A tryptophan stands out on one helix of our target, a DUF7587 domain-containing protein from Aspergillus, amid a mix of charged, polar and nonpolar side chains. Facing it is a helical minibinder of 91 residues. All structures and shifts in binding here come from computation, not experiment.

The target: MPSWESGRFVYRVESDHSRAQMIEDLGILSEGNQWVPFRPQDWRQRSDLQVELWVHLNWGNRRPTAFISTSSDREWAFHEAKRRRRAGETNVRVHMIDASRLGAYRSREGHKVTVMKLDTWLNVAKTYLPEYADFPCSENEYLFLHCIPEDLIVKTWWW

The starting binder: MKKFSKEEKEQIVEILKLVLMKVFGVKDEEKAEKQAEKLLKEIKKMTDSSSFIKEFVEWILDNILELIPDEDSKEELKKMLKELLKLKEES

Predicted starting complex, target first:
Amino acid sequence: MPSWESGRFVYRVESDHSRAQMIEDLGILSEGNQWVPFRPQDWRQRSDLQVELWVHLNWGNRRPTAFISTSSDREWAFHEAKRRRRAGETNVRVHMIDASRLGAYRSREGHKVTVMKLDTWLNVAKTYLPEYADFPCSENEYLFLHCIPEDLIVKTWWW
Amino acid sequence: MKKFSKEEKEQIVEILKLVLMKVFGVKDEEKAEKQAEKLLKEIKKMTDSSSFIKEFVEWILDNILELIPDEDSKEELKKMLKELLKLKEES
């Protein structure tokens, strides 16, 4: 079940330099194709979720993950788009995503799509790793698992 | 369901400690040991399988080994996994 606790709308900044990008008729696909359970049923699934979340949050460019980062902070997204444009990135855009429209979507690989606030993901993983637990939790970060369906993208601004 | 021997528990904790320090960036060894013990406790709540050690070794090889930054630590981890499998066979 997706979480809508504070952010109906979330935003993703994209450019030609982004690793995961909008694909017409498909939406935004996670770079990693691994199945990662959002409701782990055993120790292995829990550990898989912990590792995937850690790699996404702390390793950046190490390997692709099944997560896609978004922010509920619209002002930050527009500021970040400006920064990327000034840095020379091309086709910079901000997608407005209506997370309330996420239904029973499945990825092309059949994996259940969900979105949760970062701190909810951390609670699902039930991790007690000290560096991970001490990682500053952004109140505005929301992570999609596997994809952001195209139907959820309600507006795009170009820079 | 078979209980883990003292030696098996100690070896699993040492493996988890190495993983916490080398992959997850825990710098303090005492902190890593406490977290490894807590993690094993949580894992044990979720499994009732006598084959846990085999599954754990497979999980480390499949998912963790690639994340270890240096070759010496990879070889140490492989040695520790072999030792864990020997302990399982002896019990």
């Amino acid at each position: 079940m997706p979480s809508w606790e504070s952010g109906r709308f979330v935003y993703r900044v994209e450019s030609d330099h982004s690793r995961a990008q909008m694909i017409e008729d498909l939406g935004i696909l996670s770079e990693g194709n691994q199945w990662v359970p959002f409701r782990p049923q055993d120790w292995r699934q829990r550990s898989d979720l912990q590792v995937e979340l850690w790699v996404h949050l702390n390793w950046g460019n190490r390997r692709p993950t099944a997560f896609i980062s978004t922010s509920s902070d619209r002002e930050w997204a527009f500021h970040e788009a400006k920064r990327r444009r000034r840095a020379g990135e091309t086709n910079v855009r901000v997608h407005m995503i209506d997370a309330s429209r996420l239904g029973a979507y499945r990825s092309r690989e059949g994996h259940k799509v969900t979105v949760m606030k970062l701190d909810t993901w951390l609670n699902v993983a039930k991790t007690y790793l000290p560096e991970y637990a001490d990682f500053p939790c952004s109140e505005n970060e929301y992570l999609f698992l596997h994809c952001i369906p195209e139907d959820l993208i309600v507006k795009t601004w170009w820079w | 369901m078979k209980k883990f021997s003292k030696e098996e528990k100690e070896q699993i904790v040492e493996i988890l400690k190495l993983v916490l320090m080398k992959v997850f960036g825990v710098k303090d060894e005492e902190k890593a040991e406490k977290q490894a013990e807590k993690l094993l406790k949580e894992i044990k709540k979720m499994t009732d399988s006598s084959s846990f050690i085999k599954e754990f070794v497979e999980w480390i090889l499949d998912n963790i080994l690639e994340l270890i930054p240096d070759e010496d630590s990879k070889e140490e981890l492989k040695k520790m996994l072999k030792e864990l499998l020997k302990l399982k066979e002896e019990s």

That tryptophan is the target's Trp43. Each trial edits the parent sequence, meaning the best design so far. Edited residues always belong to the binder, and the partners they touch belong to the target.

What happens with aspartate in place of Leu20, valine in place of Phe24 and glutamate in place of Asp62? Leu20 and Phe24 rest against Leu129, Phe24 also meets Trp54, and Asp62 pairs with Arg44. The variant ranks worse and has no reliable pose. A charge and a smaller side chain probably suit that nonpolar patch poorly.

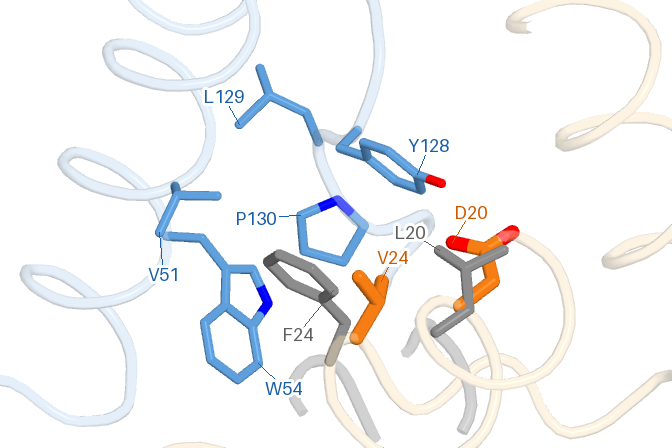
Valine at 24 and aspartate at 20 near target Trp54 and Leu129, with old side chains gray, new ones orange and target residues blue. Here and below, any dashes link polar atoms that lie close in one sampled model; the text follows the consensus of the predictions, so the two can differ.

How does arginine fare in place of Phe56, which leans on Trp43 from the third helix? Predicted binding is greatly reduced, and the model cannot settle on a placement. This lone edit suggests that the tryptophan needs a nonpolar neighbour here, which a flexible, charged chain cannot supply.

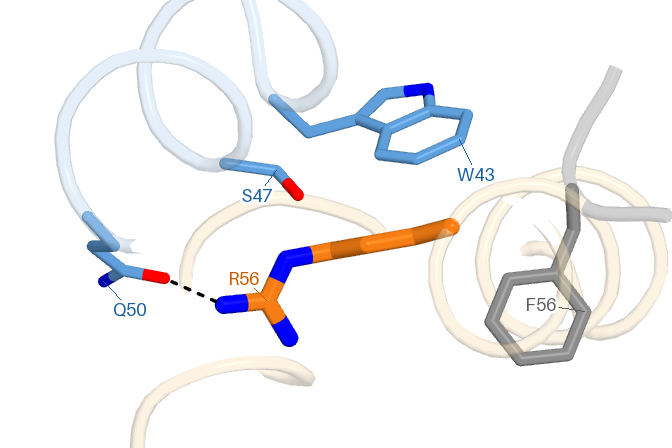
Arginine in place of Phe56, beside target Trp43, Ser47 and Gln50.

What about glutamate in place of Lys38, tyrosine in place of Glu55 and glycine in place of Trp59? Lys38 has no regular partner and Glu55 grazes Trp43 and Arg44, while Trp59 covers Trp43, Arg44, Ser47 and Val51 and hydrogen-bonds to Asp48. This design scores far below its parent, its pose uncertain. Glycine is the likeliest cause, since it removes a broad contact surface and tends to loosen helices.

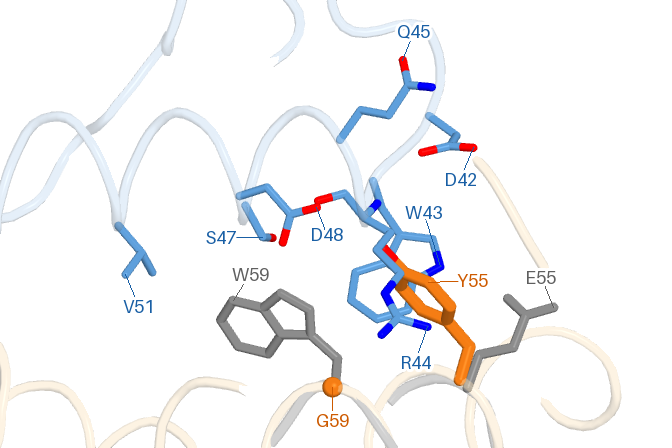
Glycine at 59 and tyrosine at 55, laid onto the parent's pose near target Trp43, Arg44 and Asp48.

What follows from alanine in place of Gln35, methionine in place of Ile43 and phenylalanine in place of Glu55? Gln35 touches Pro130, Ile43 sits against Trp43, and Glu55 lies at the rim. By the model, binding becomes much less likely. No dependable complex emerges, so the three effects cannot be separated.

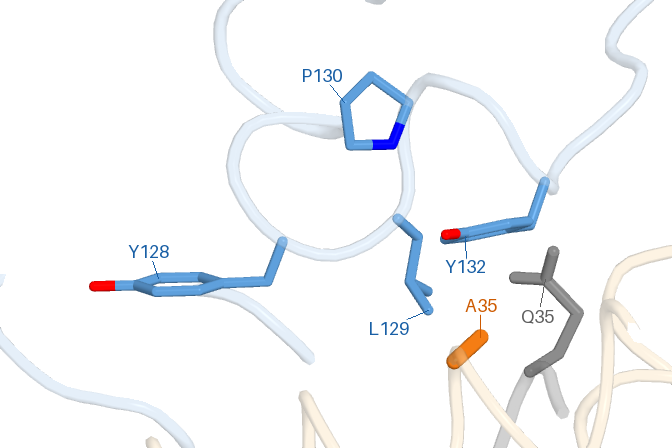
Alanine in place of Gln35, near target Tyr128 and Pro130.

Does valine in place of Leu65 matter, given that the leucine makes no lasting target contact? Predicted binding is essentially unchanged, and the parent sequence stays. Valine finds no partner either, as might be expected of a mild swap outside the interface.

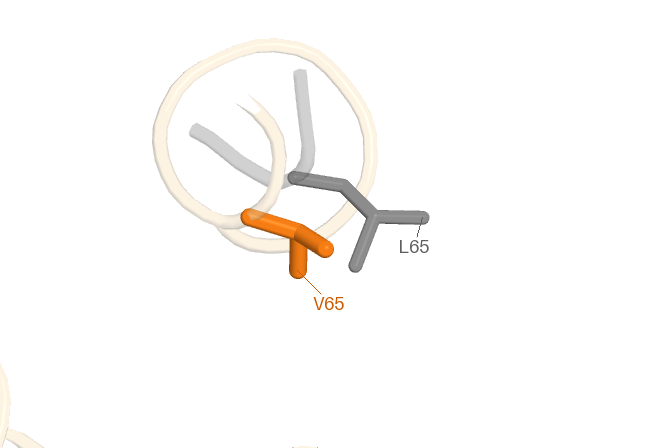
Valine in place of Leu65, with no target residue near enough to draw.

What do we get from glutamate in place of Lys9, tyrosine in place of Ile43 and proline in place of Ile53? Of the old residues, only Ile43 engages the target, at Trp43. The variant scores above its parent, and all three edits carry forward. Tyr43 keeps the Trp43 contact and adds a hydrogen bond to Ser47, though binder Val26 leaves Pro130. A ring tipped with a hydroxyl plausibly serves both partners, but the other edits may contribute.

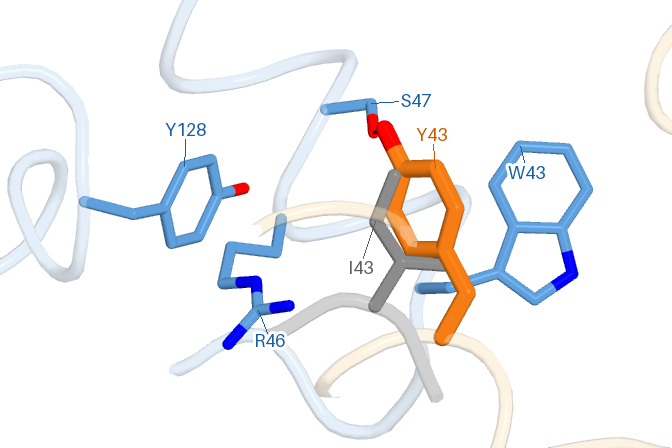
Tyrosine in place of Ile43, beside target Trp43 and Ser47.

How about glutamate in place of both Lys38 and Leu39, with methionine in place of Tyr43? The first two now lie against Tyr128, while Tyr43 links Trp43 and Ser47. The result ranks far worse. Glu38 has no steady partner, and Met43 reaches Trp43 without bonding to Ser47. Salt bridges form from Glu39 to Arg46 and from binder Glu42 to Lys126, but Glu42 gives up Arg46, and contacts with target Leu129 and Pro130 are lost. The new charge pairs apparently cannot repay those losses.

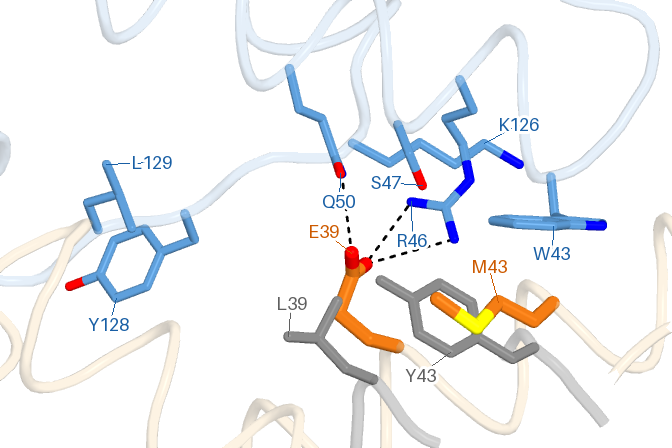
Glutamate at 39 and methionine at 43, among target Trp43, Arg46, Lys126 and Tyr128.

What comes of tyrosine in place of Glu42 and leucine in place of both Glu55 and Ile64? Glu42 pairs with Arg46 and touches Tyr128, Glu55 skims Trp43, and Ile64 skims Val51. By the score this variant is far inferior, with no trustworthy pose. Removing the negative charge opposite Arg46 is one reasonable explanation.

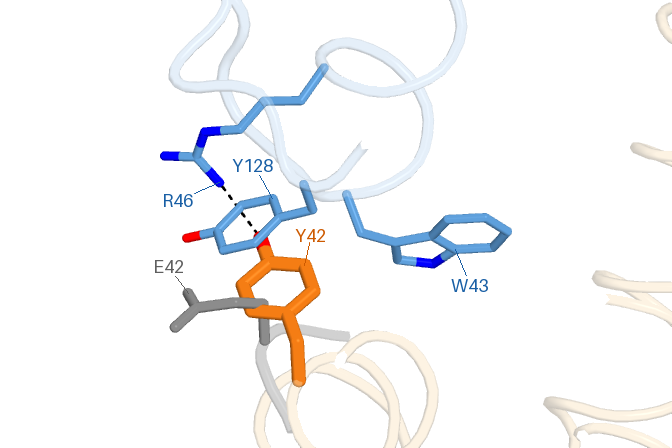
Tyrosine in place of Glu42, near target Arg46 and Tyr128.

Where do we land with methionine in place of Phe24, glutamine in place of Phe56 and serine in place of Asn63? Phe24 meets Val51 and Trp54, Phe56 meets Trp43, and Asn63 only brushes Gln34, Arg44 and Asp48. Predicted binding is sharply reduced and the placement is unresolved. Suspicion falls on Gln56, since another polar residue there was damaging alone.

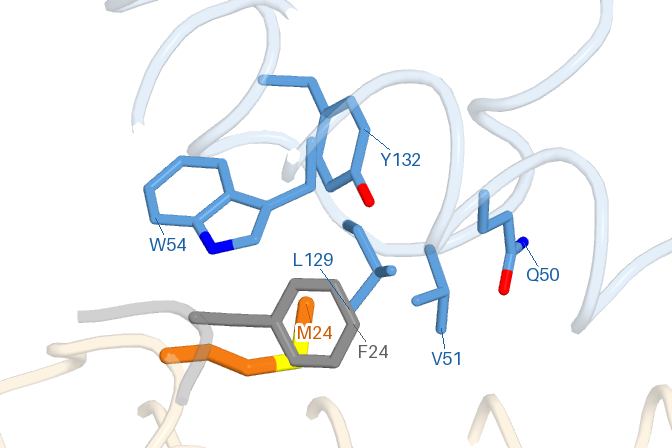
Methionine in place of Phe24, laid onto the parent's pose by target Val51, Trp54 and Leu129.

What does leucine do in place of Tyr43, the partner of Trp43 and Ser47? It scores far below the parent sequence and yields no convincing complex. Leucine lacks both ring and hydroxyl. The starting isoleucine held a pose without either, so side-chain shape probably matters too.

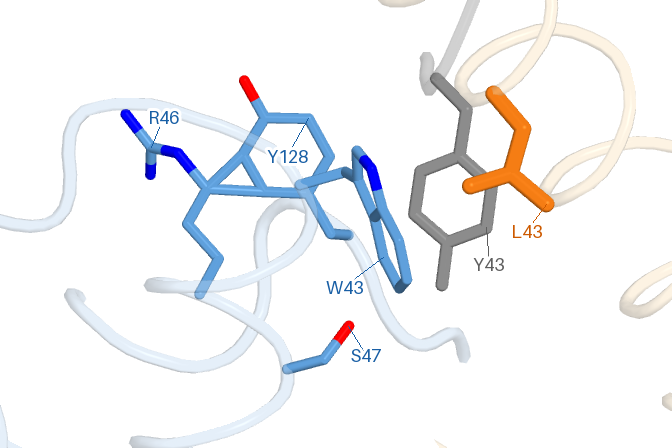
Leucine in place of Tyr43, beside target Trp43 and Ser47.

What if we have glutamate in place of Leu20, isoleucine in place of Phe24 and proline in place of Glu55? Leu20 contacts Leu129, Phe24 contacts Val51 and Trp54, and Glu55 just reaches Trp43. The design ranks much worse and cannot be placed with confidence. Charge against the nonpolar patch, a branched residue at 24 and proline within a helix could each be responsible.

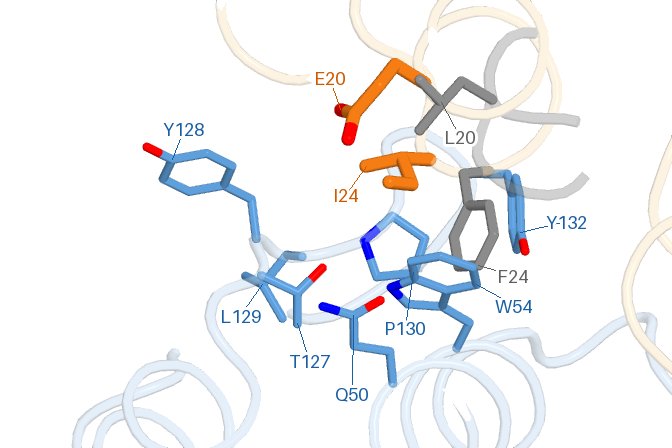
Isoleucine at 24 and glutamate at 20, near target Trp54, Leu129 and Pro130.

How does valine in place of Leu65 behave in the current parent, where the leucine still has no steady partner? The two designs score about level, and the edit is not kept. Valine again stays out of the interface.

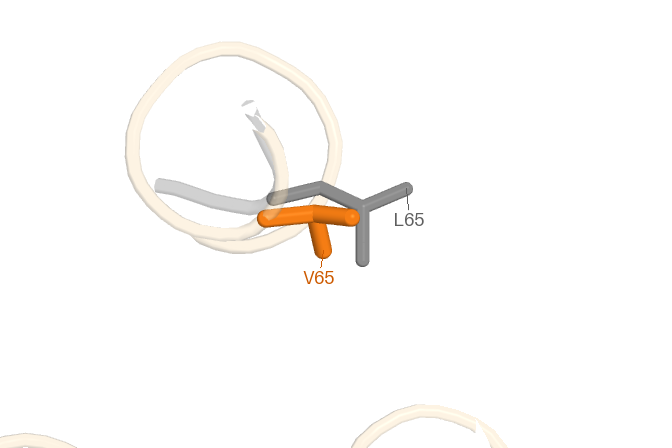
Valine at 65, with no target residue within drawing range.

What results from phenylalanine in place of Lys38, isoleucine in place of Trp59 and tryptophan in place of Leu67? Lys38 touches Tyr128, Trp59 spans the helix from Trp43 to Val51, and Leu67 touches Val55. The model finds this variant far less likely to bind and offers no firm pose. Isoleucine can neither match tryptophan's reach nor hydrogen-bond to Asp48, although the added bulk elsewhere may also hurt.

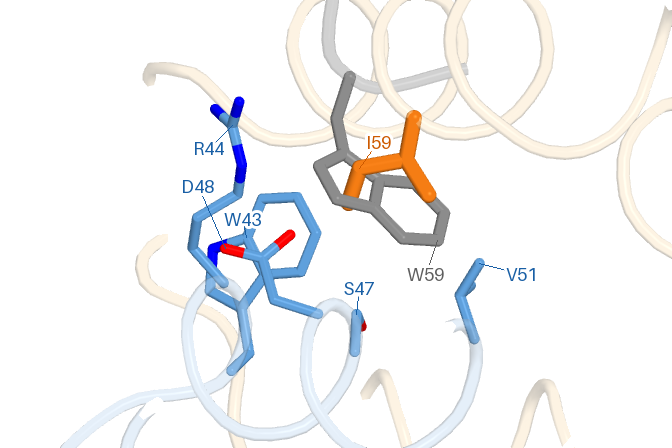
Isoleucine in place of Trp59, facing target Trp43, Asp48 and Val51.

And what of phenylalanine in place of Tyr43, leucine in place of Phe52 and glutamine in place of Glu55? All three old residues border Trp43, Glu55 only faintly, and Tyr43 also bonds to Ser47. Predicted binding is heavily reduced, leaving the pose in doubt. Losing both the hydroxyl and the ring at 52 may undo the fit around Trp43.

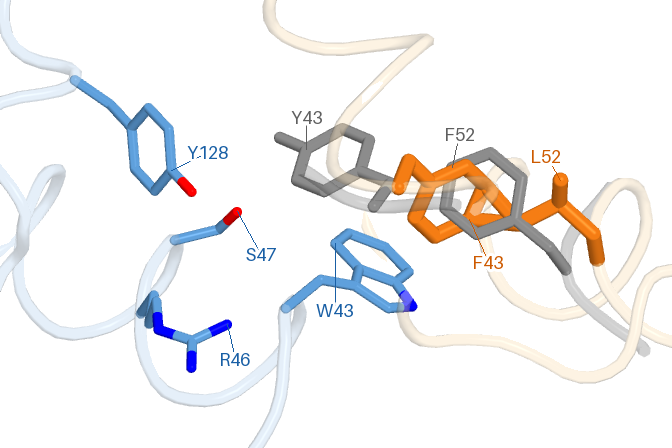
Phenylalanine at 43 and leucine at 52, around target Trp43 and Ser47.

What changes with glutamine in place of Leu39, which rests on Tyr128 from the second helix? The variant is superior by the score and becomes the parent sequence. Gln39 hydrogen-bonds to Gln50 and binder Glu55 settles against Trp43, while binder Gln35 and Leu67 let go of Pro130 and Val55. A neutral amide seems well matched to the target's own amide, and this edit earns the credit alone.

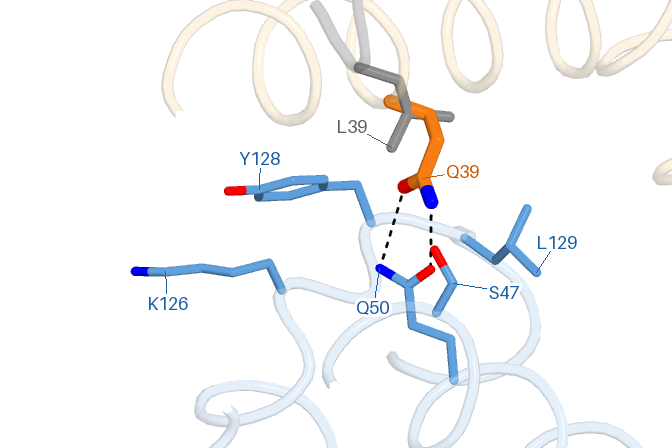
Glutamine in place of Leu39, near target Gln50 and Tyr128.

How does the design respond to methionine in place of Phe24, alanine in place of Val57 and tyrosine in place of Lys88? Only Phe24 has regular partners, Val51 and Trp54. Predicted binding is improved, and all three edits are kept. Met24 lies against Trp54 and Pro130, binder Leu67 regains Val55, and the other two stay outside the interface. Flexible methionine may fit better between the target's helix and loop, which would suggest that its earlier poor showing came from its companions.

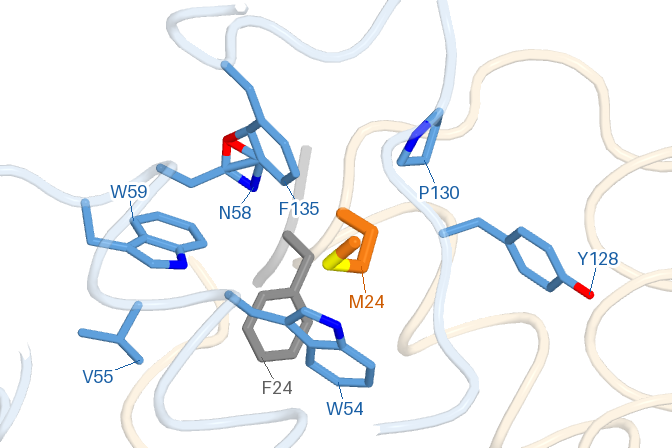
Methionine in place of Phe24, by target Trp54 and Pro130.

What happens with phenylalanine in place of Met24, tyrosine in place of Trp59 and lysine in place of Pro69? Met24 touches Trp54 and Pro130, Trp59 holds its stretch from Trp43 to Val51, and Pro69 sits unpartnered in a loop. This variant ranks worse. Phe24 returns to Val51 and Trp54, Lys69 grazes Asn61 and Arg62, and binder Val23 gains a backbone hydrogen bond with Asn58. Tyr59 touches Trp43 and Ser47 and hydrogen-bonds to Asp48 and the nearby backbone, but loses Arg44 and Val51. Extra hydrogen bonds may not make up for thinner packing.

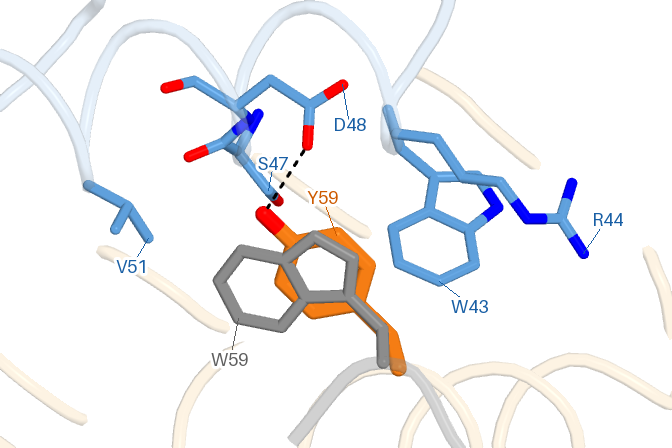
Tyrosine in place of Trp59, facing target Trp43, Ser47 and Asp48.

The best design therefore carries Glu9, Met24, Gln39, Tyr43, Pro53, Ala57 and Tyr88. It ranks far better than the start, and its interface is predicted with confidence.

Its sequence: MKKFSKEEEEQIVEILKLVLMKVMGVKDEEKAEKQAEKQLKEYKKMTDSSSFPKEFAEWILDNILELIPDEDSKEELKKMLKELLKLYEES

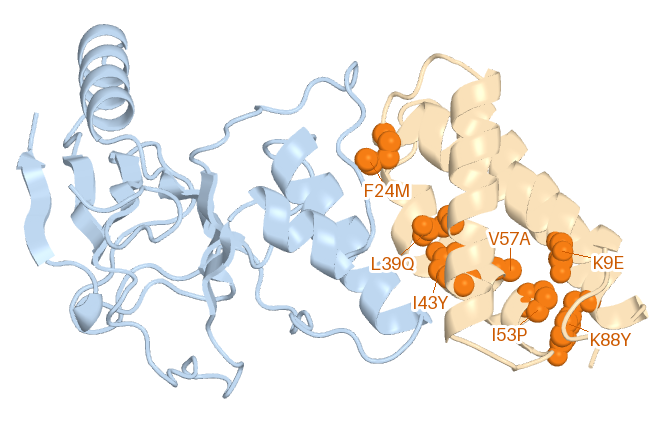
The whole final complex, with the target pale blue, the binder pale orange and side chains that differ from the start as orange spheres.

So what does this target want? The predictions favor surrounding its Trp43 with aromatic side chains, the binder's Tyr43, Phe52, Phe56 and Trp59, supported by Met46, Thr47 and Glu55. Two of those rings also make hydrogen bonds, Tyr43 to target Ser47 and Trp59 to target Asp48. Alongside them, the predictions favor glutamine at binder position 39 for Gln50 and an acid at 42 for Arg46. Farther along, the preferred contacts are nonpolar, with binder Met24 against Trp54 and Pro130, Ile64 against Val51, and Leu67 against Val55.

The clearest things to avoid are arginine at 56 and leucine at 43, each damaging to predicted binding on its own. With less certainty, because those edits came in groups, the predictions also disfavor a smaller residue at 59, an acid at 20, valine or isoleucine at 24, and loss of the charge at 42.